The starting design is an antibody Fv modelled against 8-oxo-dGTP diphosphatase from Acidobacteriota. Its light chain makes most of the contacts, through CDR-L1 and CDR-L3, while CDR-H2 and CDR-H3 rest alongside. All structures and binding effects here, however plausible, are computed predictions rather than measurements.

Target: MRDVVVSAAVIERDDAFLLTRRAVDTHLGGRWEFPGGKAEAGETLDATLVREIREELGCGVEVGPLLLTTRHAYPDVHVELHFFSARLVGEPLPQLGQEMRWVARDALEALYLPEADADLVAMLTATDRAPEVHE

Starting design: VH: QVQLVQSGAEVVKPGASVKVSCKASGYTSNNYSIHWVRQAPGQGLEWIGSITIFSGITNYAQKFQGRATLTVDTSISTAYMELSRLRSDDTAVYYCTRMVLGGGIRIDVWGKGTTVTVSS VL: DIVMTQTPLSLSVTPGQPASISCKSSQSSSQSILRLGLSWYLQKPGQSPQSLIYKASNRHSGVPDRFSGSGSGTDFTLKISRVEAEDVGVYYCGQLLFYPITFGSGTKVEIK

This is the structural model for those sequences.
Amino acid sequence: MRDVVVSAAVIERDDAFLLTRRAVDTHLGGRWEFPGGKAEAGETLDATLVREIREELGCGVEVGPLLLTTRHAYPDVHVELHFFSARLVGEPLPQLGQEMRWVARDALEALYLPEADADLVAMLTATDRAPEVHE
Amino acid sequence: QVQLVQSGAEVVKPGASVKVSCKASGYTSNNYSIHWVRQAPGQGLEWIGSITIFSGITNYAQKFQGRATLTVDTSISTAYMELSRLRSDDTAVYYCTRMVLGGGIRIDVWGKGTTVTVSS
Amino acid sequence: DIVMTQTPLSLSVTPGQPASISCKSSQSSSQSILRLGLSWYLQKPGQSPQSLIYKASNRHSGVPDRFSGSGSGTDFTLKISRVEAEDVGVYYCGQLLFYPITFGSGTKVEIK
Repeated sequence: MRDVVVSAAVIERDDAFLLTRRAVDTHLGGRWEFPGGKAEAGETLDATLVREIREELGCGVEVGPLLLTTRHAYPDVHVELHFFSARLVGEPLPQLGQEMRWVARDALEALYLPEADADLVAMLTATDRAPEVHE
Repeated sequence: QVQLVQSGAEVVKPGASVKVSCKASGYTSNNYSIHWVRQAPGQGLEWIGSITIFSGITNYAQKFQGRATLTVDTSISTAYMELSRLRSDDTAVYYCTRMVLGGGIRIDVWGKGTTVTVSS
Repeated sequence: DIVMTQTPLSLSVTPGQPASISCKSSQSSSQSILRLGLSWYLQKPGQSPQSLIYKASNRHSGVPDRFSGSGSGTDFTLKISRVEAEDVGVYYCGQLLFYPITFGSGTKVEIK
């Protein structure tokens, strides 16, 4: 039984979100994910994102406020996932052989994503309805 | 009901420092951040910076970087803002606010404000 | 820095009439999620600000339903369906999604 803390970036451009798919994940069924990774010992969650984005995409990132924290239990690991708003500094270019895609907001729900991302996707794809419709 | 109770008014001289406290009372957890916002007389709202209570991570507006210091003492649920090298244009009401995430990112509580007057 | 531009800067309203306040973000073409942190506040005379709207259209608890927010992308609106005397004050929009957090310059609402 292990606890893992993950930091992930929500990066939007022109109503589309940046997602990546590792080569190993295409072998394992092709899950897409928001860019990020595991926090290292003594590393803050924003520093985790800066390091991971540089490593994966070869560019900088301005880390914004925390949008959502989720917790998800898998058989052998408990994942605590922190989603931050973020903006790229420079242009992303995959550095590790991963696929990269700008996914339209209305296409996020059809995308194969980890179960831990479900609440974020619901937040990002929610319609802009007035809350007083029923009144 | 959560309240943010701020320390009292301060009158200070140019070049000095001020430290304003902000105590959270009522039902609280460590799952929030404290954001400091000031308002000079007759002016709008200006964000100074934030501190995330759980992690202690701080963020500052560039204008205040190097002059503002945000800290928290979780044992007494109190956040602090220290502003150094004060100038007359730092005269303002300083608010602490609570930012939360559940149901959407939002400021759900405003402190009453602490008037800081920088007077020569 | 994201600049939030409010219009009008001042608004004089006959009691019982509607009012509308615009808030426009300088983030023009690349960020549609700004609505997730788009907020509205009222500062009544002599008081601290109070939160009215979050997520562009959600009312905070206790906020009367005559207040409504809308918008997406870069353009947001606060509407008051019928202005009452207690609604007098300065209204601010704010974006909470990117650092530095920024507010509009305010819209002063008065009763004429």

Numbering runs sequentially along each chain, without an antibody scheme. Light-chain Ser32 and Ile33 hydrogen-bond to target Glu12, while light-chain Leu97, Phe98 and Tyr99 cover target strands around Pro65 and Ser85. Heavy-chain Leu101 lies against target Leu66 and Leu67, and heavy-chain Ile57 against target Thr44 and Asp46.

Trial 1. Light-chain Ser32 hydrogen-bonds to target Glu12 and Asp15, and light-chain Phe98 leans on target Arg87. What does S32E+F98Q do?

Prediction: It ranks far lower, and the start remains the baseline, the best design so far. No reliable pose emerges. Glutamate beside two acidic residues may be repelled, but losing the aromatic ring could also matter.

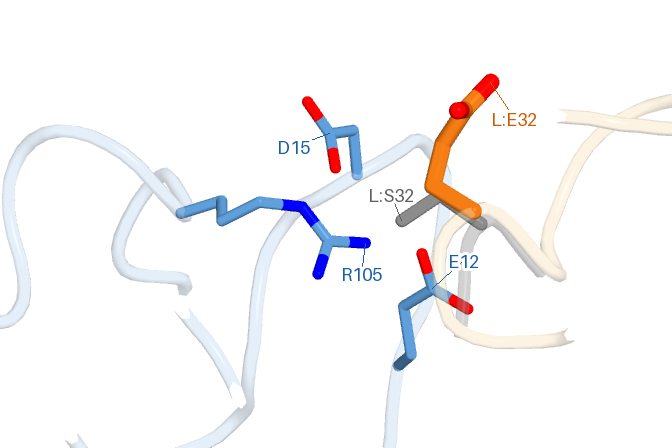
Light-chain S32E, with the old side chain gray, the new one orange, and target Glu12, Asp15 and Arg105 blue. Dashes in these pictures mark polar contacts in a single prediction; only those that persist from model to model count as bonds in the text.

Trial 2. Light-chain Ser30 only grazes target Glu12 and Asp14. How does S30Q fare?

Prediction: The change is computed to be neutral and is not kept. Glutamine brushes target Glu12, Arg13 and Arg87, apparently finding no firm partner despite its longer reach.

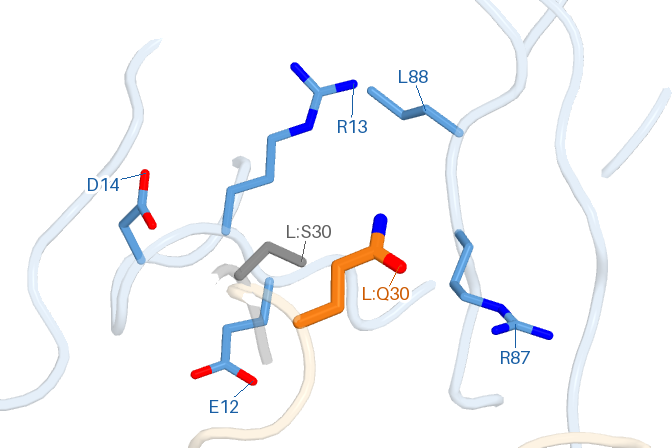
Light-chain S30Q with target Glu12, Arg13, Asp14 and Arg87.

Trial 3. Heavy-chain Met99, in CDR-H3, has no lasting contact with the target. What happens with M99Y?

Prediction: It ranks higher and becomes the baseline. Tyrosine hydrogen-bonds to the backbone of target Leu66. Heavy-chain Phe54, Ile57 and Ile105 also gain contacts with target His82, Leu45 and Leu67, respectively, suggesting that one anchor helps seat the surrounding loops.

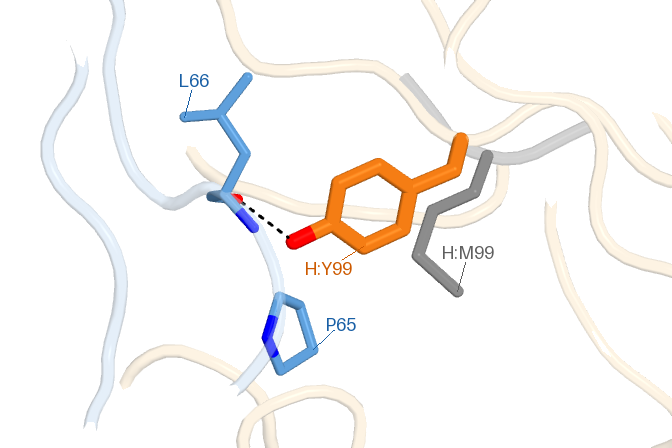
Heavy-chain M99Y with target Pro65 and Leu66.

Trial 4. In CDR-L3, light-chain Phe98 rests on target Arg87, and light-chain Tyr99 on target Gly64 and Pro65. What comes of F98Y+Y99G?

Prediction: The pair is predicted to be severely damaging and is dropped. The model finds no dependable pose. The first change adds only a hydroxyl while the second removes a whole side chain, so glycine is the likelier cause, though neither is tested alone.

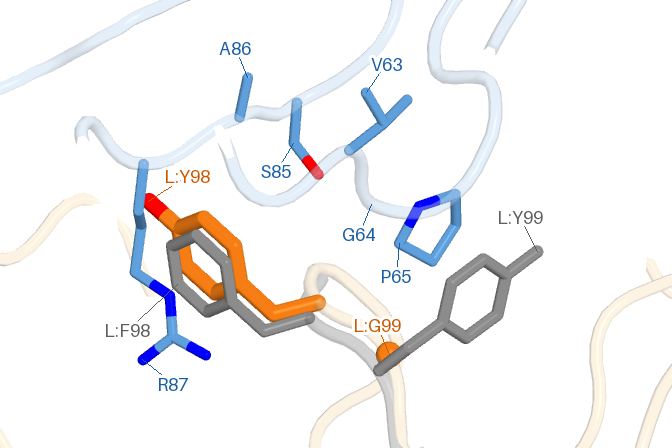
Light-chain F98Y+Y99G laid onto the earlier pose, with target Gly64, Pro65 and Arg87.

Trial 5. Heavy-chain Tyr99 bonds to the backbone of target Leu66. How does Y99V compare?

Prediction: Valine is computed to be unfavorable, so tyrosine stays. Valine makes no steady contact, and heavy-chain Ile57 and Ile105 let go of target Leu45 and Leu67. A short side chain without a hydroxyl probably cannot serve as the anchor.

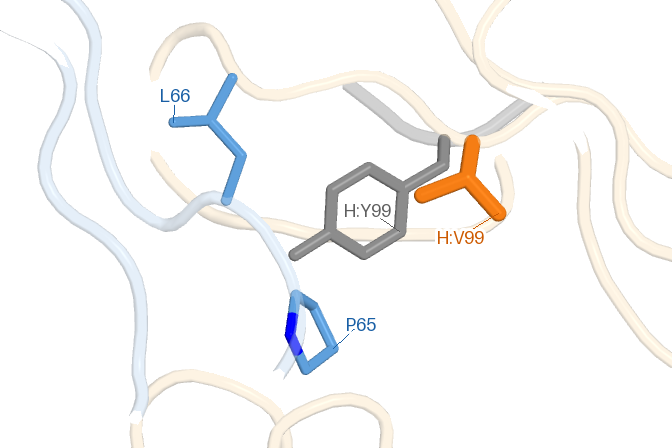
Heavy-chain Y99V with target Pro65 and Leu66.

Trial 6. Light-chain Arg35 skims target Thr127, and light-chain Ser57, in CDR-L2, skims target Asp128. What is the effect of R35Y+S57H?

Prediction: The pair ranks about level, leaving the baseline unchanged. Both new rings lie against target Asp128, with tyrosine bonding to the target backbone at Ala126 and histidine at Asp128. However, light-chain Ile33 loses its backbone bond to target Glu12, and light-chain Leu97 its contact with target Leu67. Gains and losses may cancel.

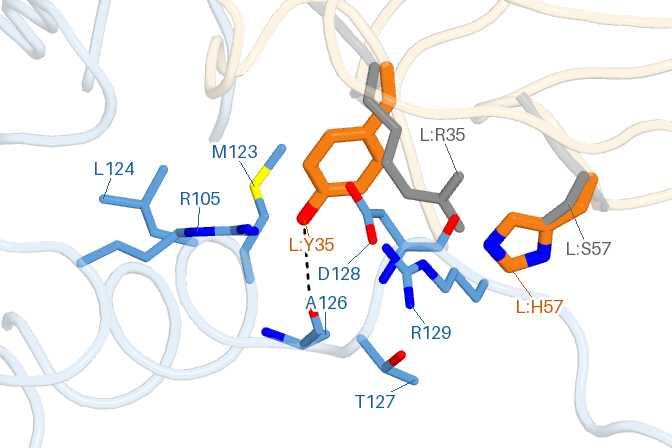
Light-chain R35Y+S57H with target Ala126, Thr127 and Asp128.

Trial 7. With light-chain Arg35 just reaching target Thr127 and light-chain Tyr99 covering target Gly64 and Pro65, what does R35G+Y99L do?

Prediction: This variant is far less likely to bind, by the model, and is discarded. It has no trustworthy pose. Both replacements of light-chain Tyr99 have now fared badly, hinting that the glycine-proline surface prefers a flat ring, although each came with another change.

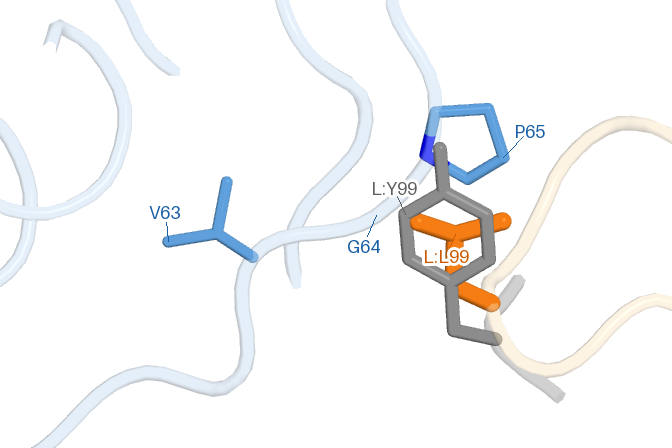
Light-chain Y99L laid onto the earlier pose, with target Val63, Gly64 and Pro65.

Trial 8. Heavy-chain Asn31, in CDR-H1, has only a glancing contact with target Thr69. What follows from N31V?

Prediction: It ranks far lower, and the baseline holds. Valine finds no stable contact and the pose shifts, separating heavy-chain Phe54 from target His82 and heavy-chain Leu101 from target Leu67 and Leu68. Asparagine's own contact does not explain so large an effect; it may support the loop's shape.

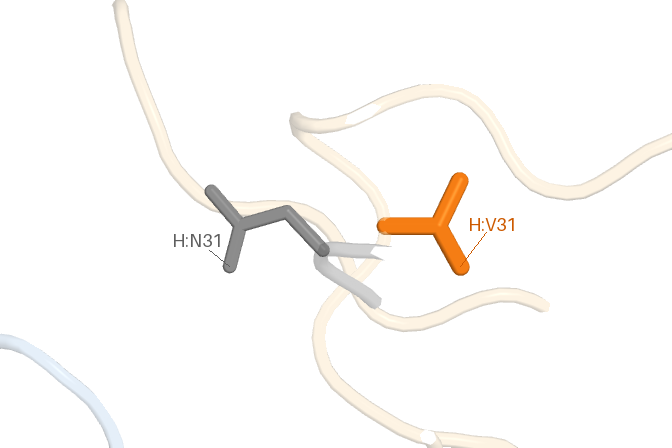
Heavy-chain N31V, with the old binder laid onto the new pose and no target residue close enough to draw.

Trial 9. Heavy-chain Leu101 lies along target Leu66, Leu67 and Leu68. Light-chain Ser32 bonds to target Glu12 and Asp15 and touches Arg105. How does heavy-chain L101T + light-chain S32R fare?

Prediction: The pair is expected to enhance affinity, and both changes enter the baseline. Threonine retains target Leu66 and Leu67, though heavy-chain Ile57 loses target Leu45. The new arginine bonds through its backbone to target Glu12 and lies against Phe17 and Arg105. Its long side chain may pack well enough to offset the nearby positive charge, but either change could be responsible.

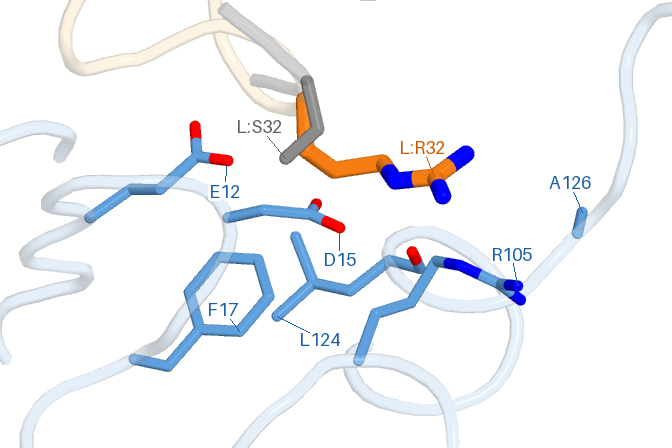
Light-chain S32R with target Glu12, Asp15, Phe17 and Arg105.

Trial 10. Light-chain Ile33 contacts target Glu12 and Phe17, and light-chain Leu97 contacts target Ser85, each also making a backbone hydrogen bond. What about swapping isomers, I33L+L97I?

Prediction: The swap is computed to be favorable and is carried forward. Both backbone bonds survive, and the new leucine sits against target Val10 and Glu12. Light-chain Arg32 gains bonds to the target backbone at Met123 and Ala126, while light-chain Phe98 reaches target Ser85. Different branching plausibly lets these neighbors settle more snugly.

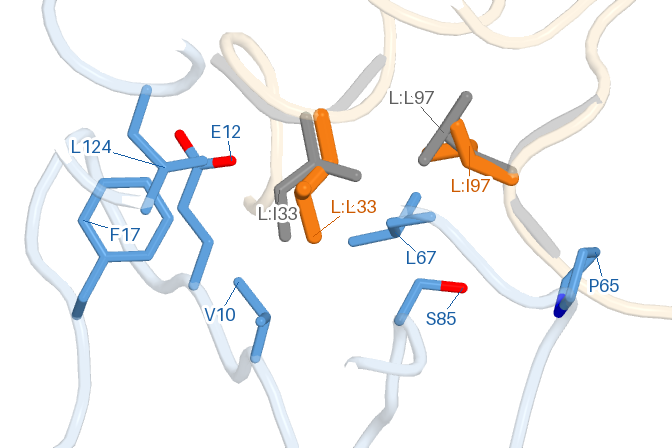
Light-chain I33L+L97I with target Val10, Glu12, Phe17 and Ser85.

Trial 11. Light-chain Arg32 now bonds to the target backbone at Met123, Leu124 and Ala126 and forms a salt bridge with Asp128. Light-chain Leu36 touches target Met123. What does R32H+L36W bring?

Prediction: The variant ranks lower and is set aside. Histidine keeps target Glu12, Arg105 and Leu124 but loses Phe17, the salt bridge and the bonds to Met123 and Ala126. Tryptophan finds no new partner. Histidine's shorter reach and mostly neutral charge offer a likely explanation, though tryptophan's bulk may contribute.

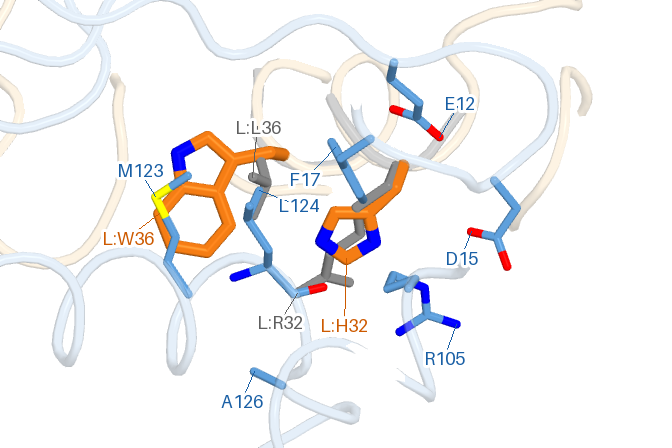
Light-chain R32H+L36W with target Glu12, Arg105, Met123 and Leu124.

Trial 12. Heavy-chain Tyr99 touches target Pro65 and bonds to Leu66, while light-chain Arg32 links target Glu12 with the stretch from Met123 to Asp128. What happens with heavy-chain Y99I + light-chain R32G?

Prediction: Together they are expected to reduce affinity, so neither is kept. Isoleucine has no persistent contact, and glycine retains only the backbone bond to target Glu12. Nearby, heavy-chain Thr101 and Ile105 and light-chain Gln31 lose contacts. New packing by light-chain Leu33 and Ile97 apparently cannot compensate.

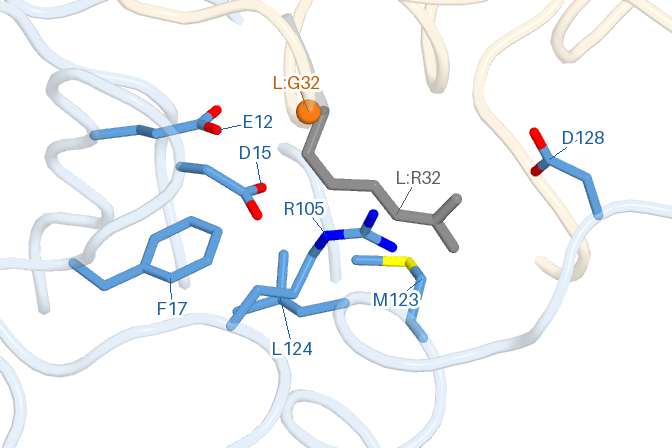
Light-chain R32G with target Glu12, Phe17, Met123 and Asp128.

Trial 13. Light-chain Ser30 and Leu33 both hydrogen-bond with target Glu12, and the leucine also touches target Val10. Where does S30W+L33Y land?

Prediction: It is computed to be strongly unfavorable, and the baseline stands. The antibody adopts a different pose, with tryptophan across target Glu62 to Pro65 and Ser85 to Arg87. Tyrosine bonds to target Glu12 and meets Pro65, Leu67 and Ser85. The large rings probably do not fit the original arrangement, and broad contact elsewhere need not make up for that.

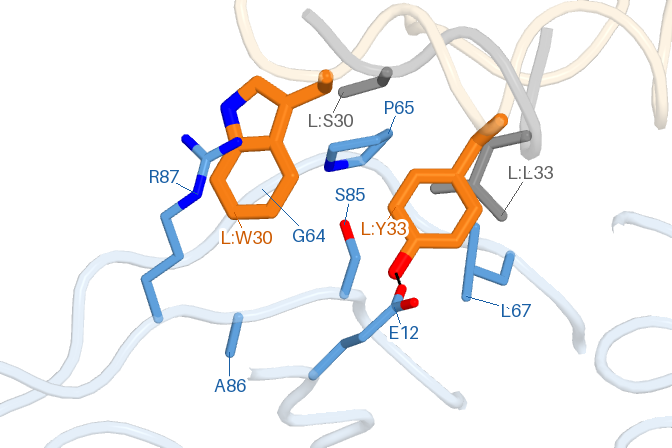
Light-chain S30W+L33Y, with the old binder laid onto the new pose, beside target Glu12, Pro65, Ser85 and Arg87.

Trial 14. Light-chain Ser30 bonds to the backbone of target Glu12, and light-chain Ile97 uses its own backbone to bond to target Ser85. How does S30T+I97S compare?

Prediction: The pair is predicted to be tolerated, with no clear gain, and is not adopted. Threonine touches target Glu12 without the bond, and light-chain Arg32 and Phe98 lose their links to target Met123 and Ala86. Serine preserves the bond to target Ser85, presumably because that bond needs no particular side chain.

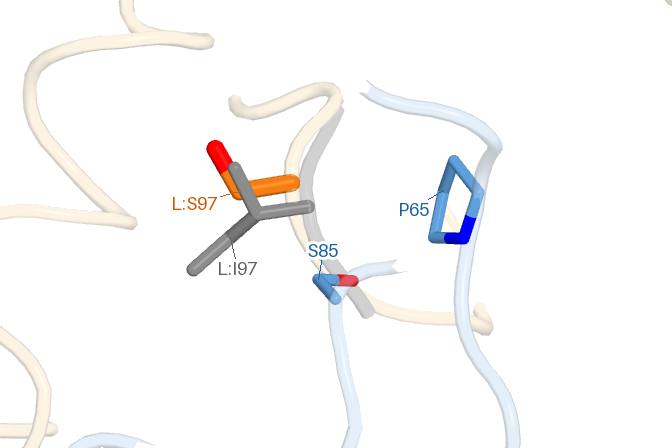
Light-chain I97S with target Pro65 and Ser85.

Trial 15. Heavy-chain Thr101 rests on target Leu66 and Leu67, and light-chain Ser29 pairs backbone to backbone with target Asp14. What does heavy-chain T101L + light-chain S29E do?

Prediction: Binding becomes less likely, by the model, and the baseline is retained. Leucine regains target Leu68, the backbone pairing survives, and further packing appears elsewhere, though light-chain Phe98 loses target Ala86. These contacts do not readily explain the drop. Glutamate may be unwelcome near target Glu12, Asp14 and Asp15, or threonine may simply suit the heavy-chain loop better.

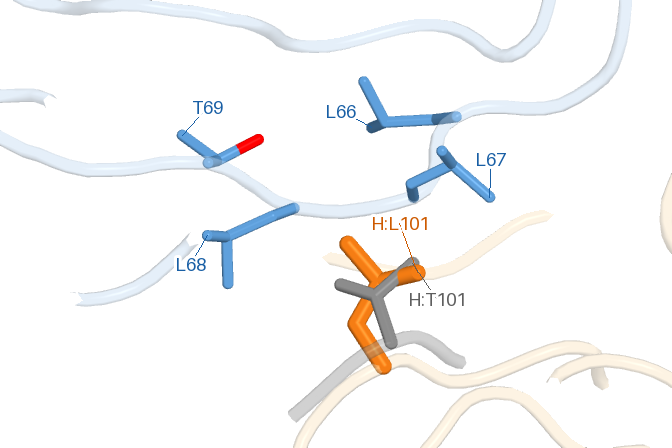
Heavy-chain T101L with target Leu66, Leu67, Leu68 and Thr69.

The best design overall comes from trial 10, carrying heavy-chain M99Y+L101T and light-chain S32R+I33L+L97I. It ranks far higher than the start, and its interface is modelled with confidence.

Final design: VH: QVQLVQSGAEVVKPGASVKVSCKASGYTSNNYSIHWVRQAPGQGLEWIGSITIFSGITNYAQKFQGRATLTVDTSISTAYMELSRLRSDDTAVYYCTRYVTGGGIRIDVWGKGTTVTVSS VL: DIVMTQTPLSLSVTPGQPASISCKSSQSSSQRLLRLGLSWYLQKPGQSPQSLIYKASNRHSGVPDRFSGSGSGTDFTLKISRVEAEDVGVYYCGQLIFYPITFGSGTKVEIK

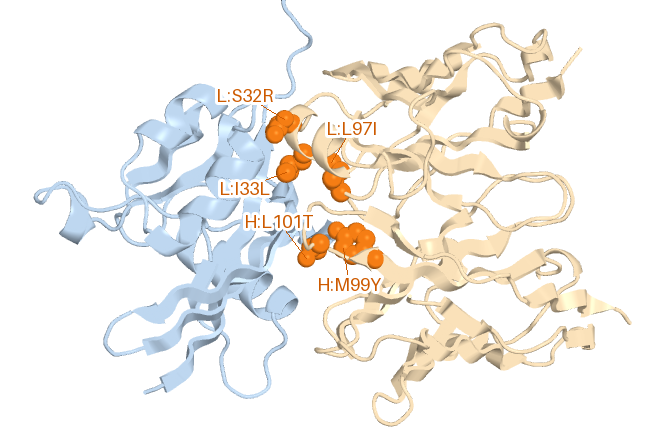
The final complex, with the target pale blue, the binder pale orange and side chains that differ from the start as orange spheres.

So what does this target want? In the heavy chain, the predictions favor tyrosine at 99, reaching the backbone of target Leu66; this is the only gain traced to a single change. They also favor keeping heavy-chain Asn31, while threonine suffices at heavy-chain 101.

In the light chain, they favor a CDR-L1 backbone that holds target Glu12, with a long, positive arginine at 32 reaching target Met123 to Asp128 and an aliphatic leucine at 33. Light-chain Phe98 and Tyr99 supply rings against target Arg87, Gly64 and Pro65, whereas light-chain 97 seems more permissive. These preferences are inferred from paired changes.

The predictions argue against acidic residues at light-chain 29 or 32, large rings at light-chain 30 and 33 together, shortening light-chain Arg32, and giving up Tyr99 in either chain.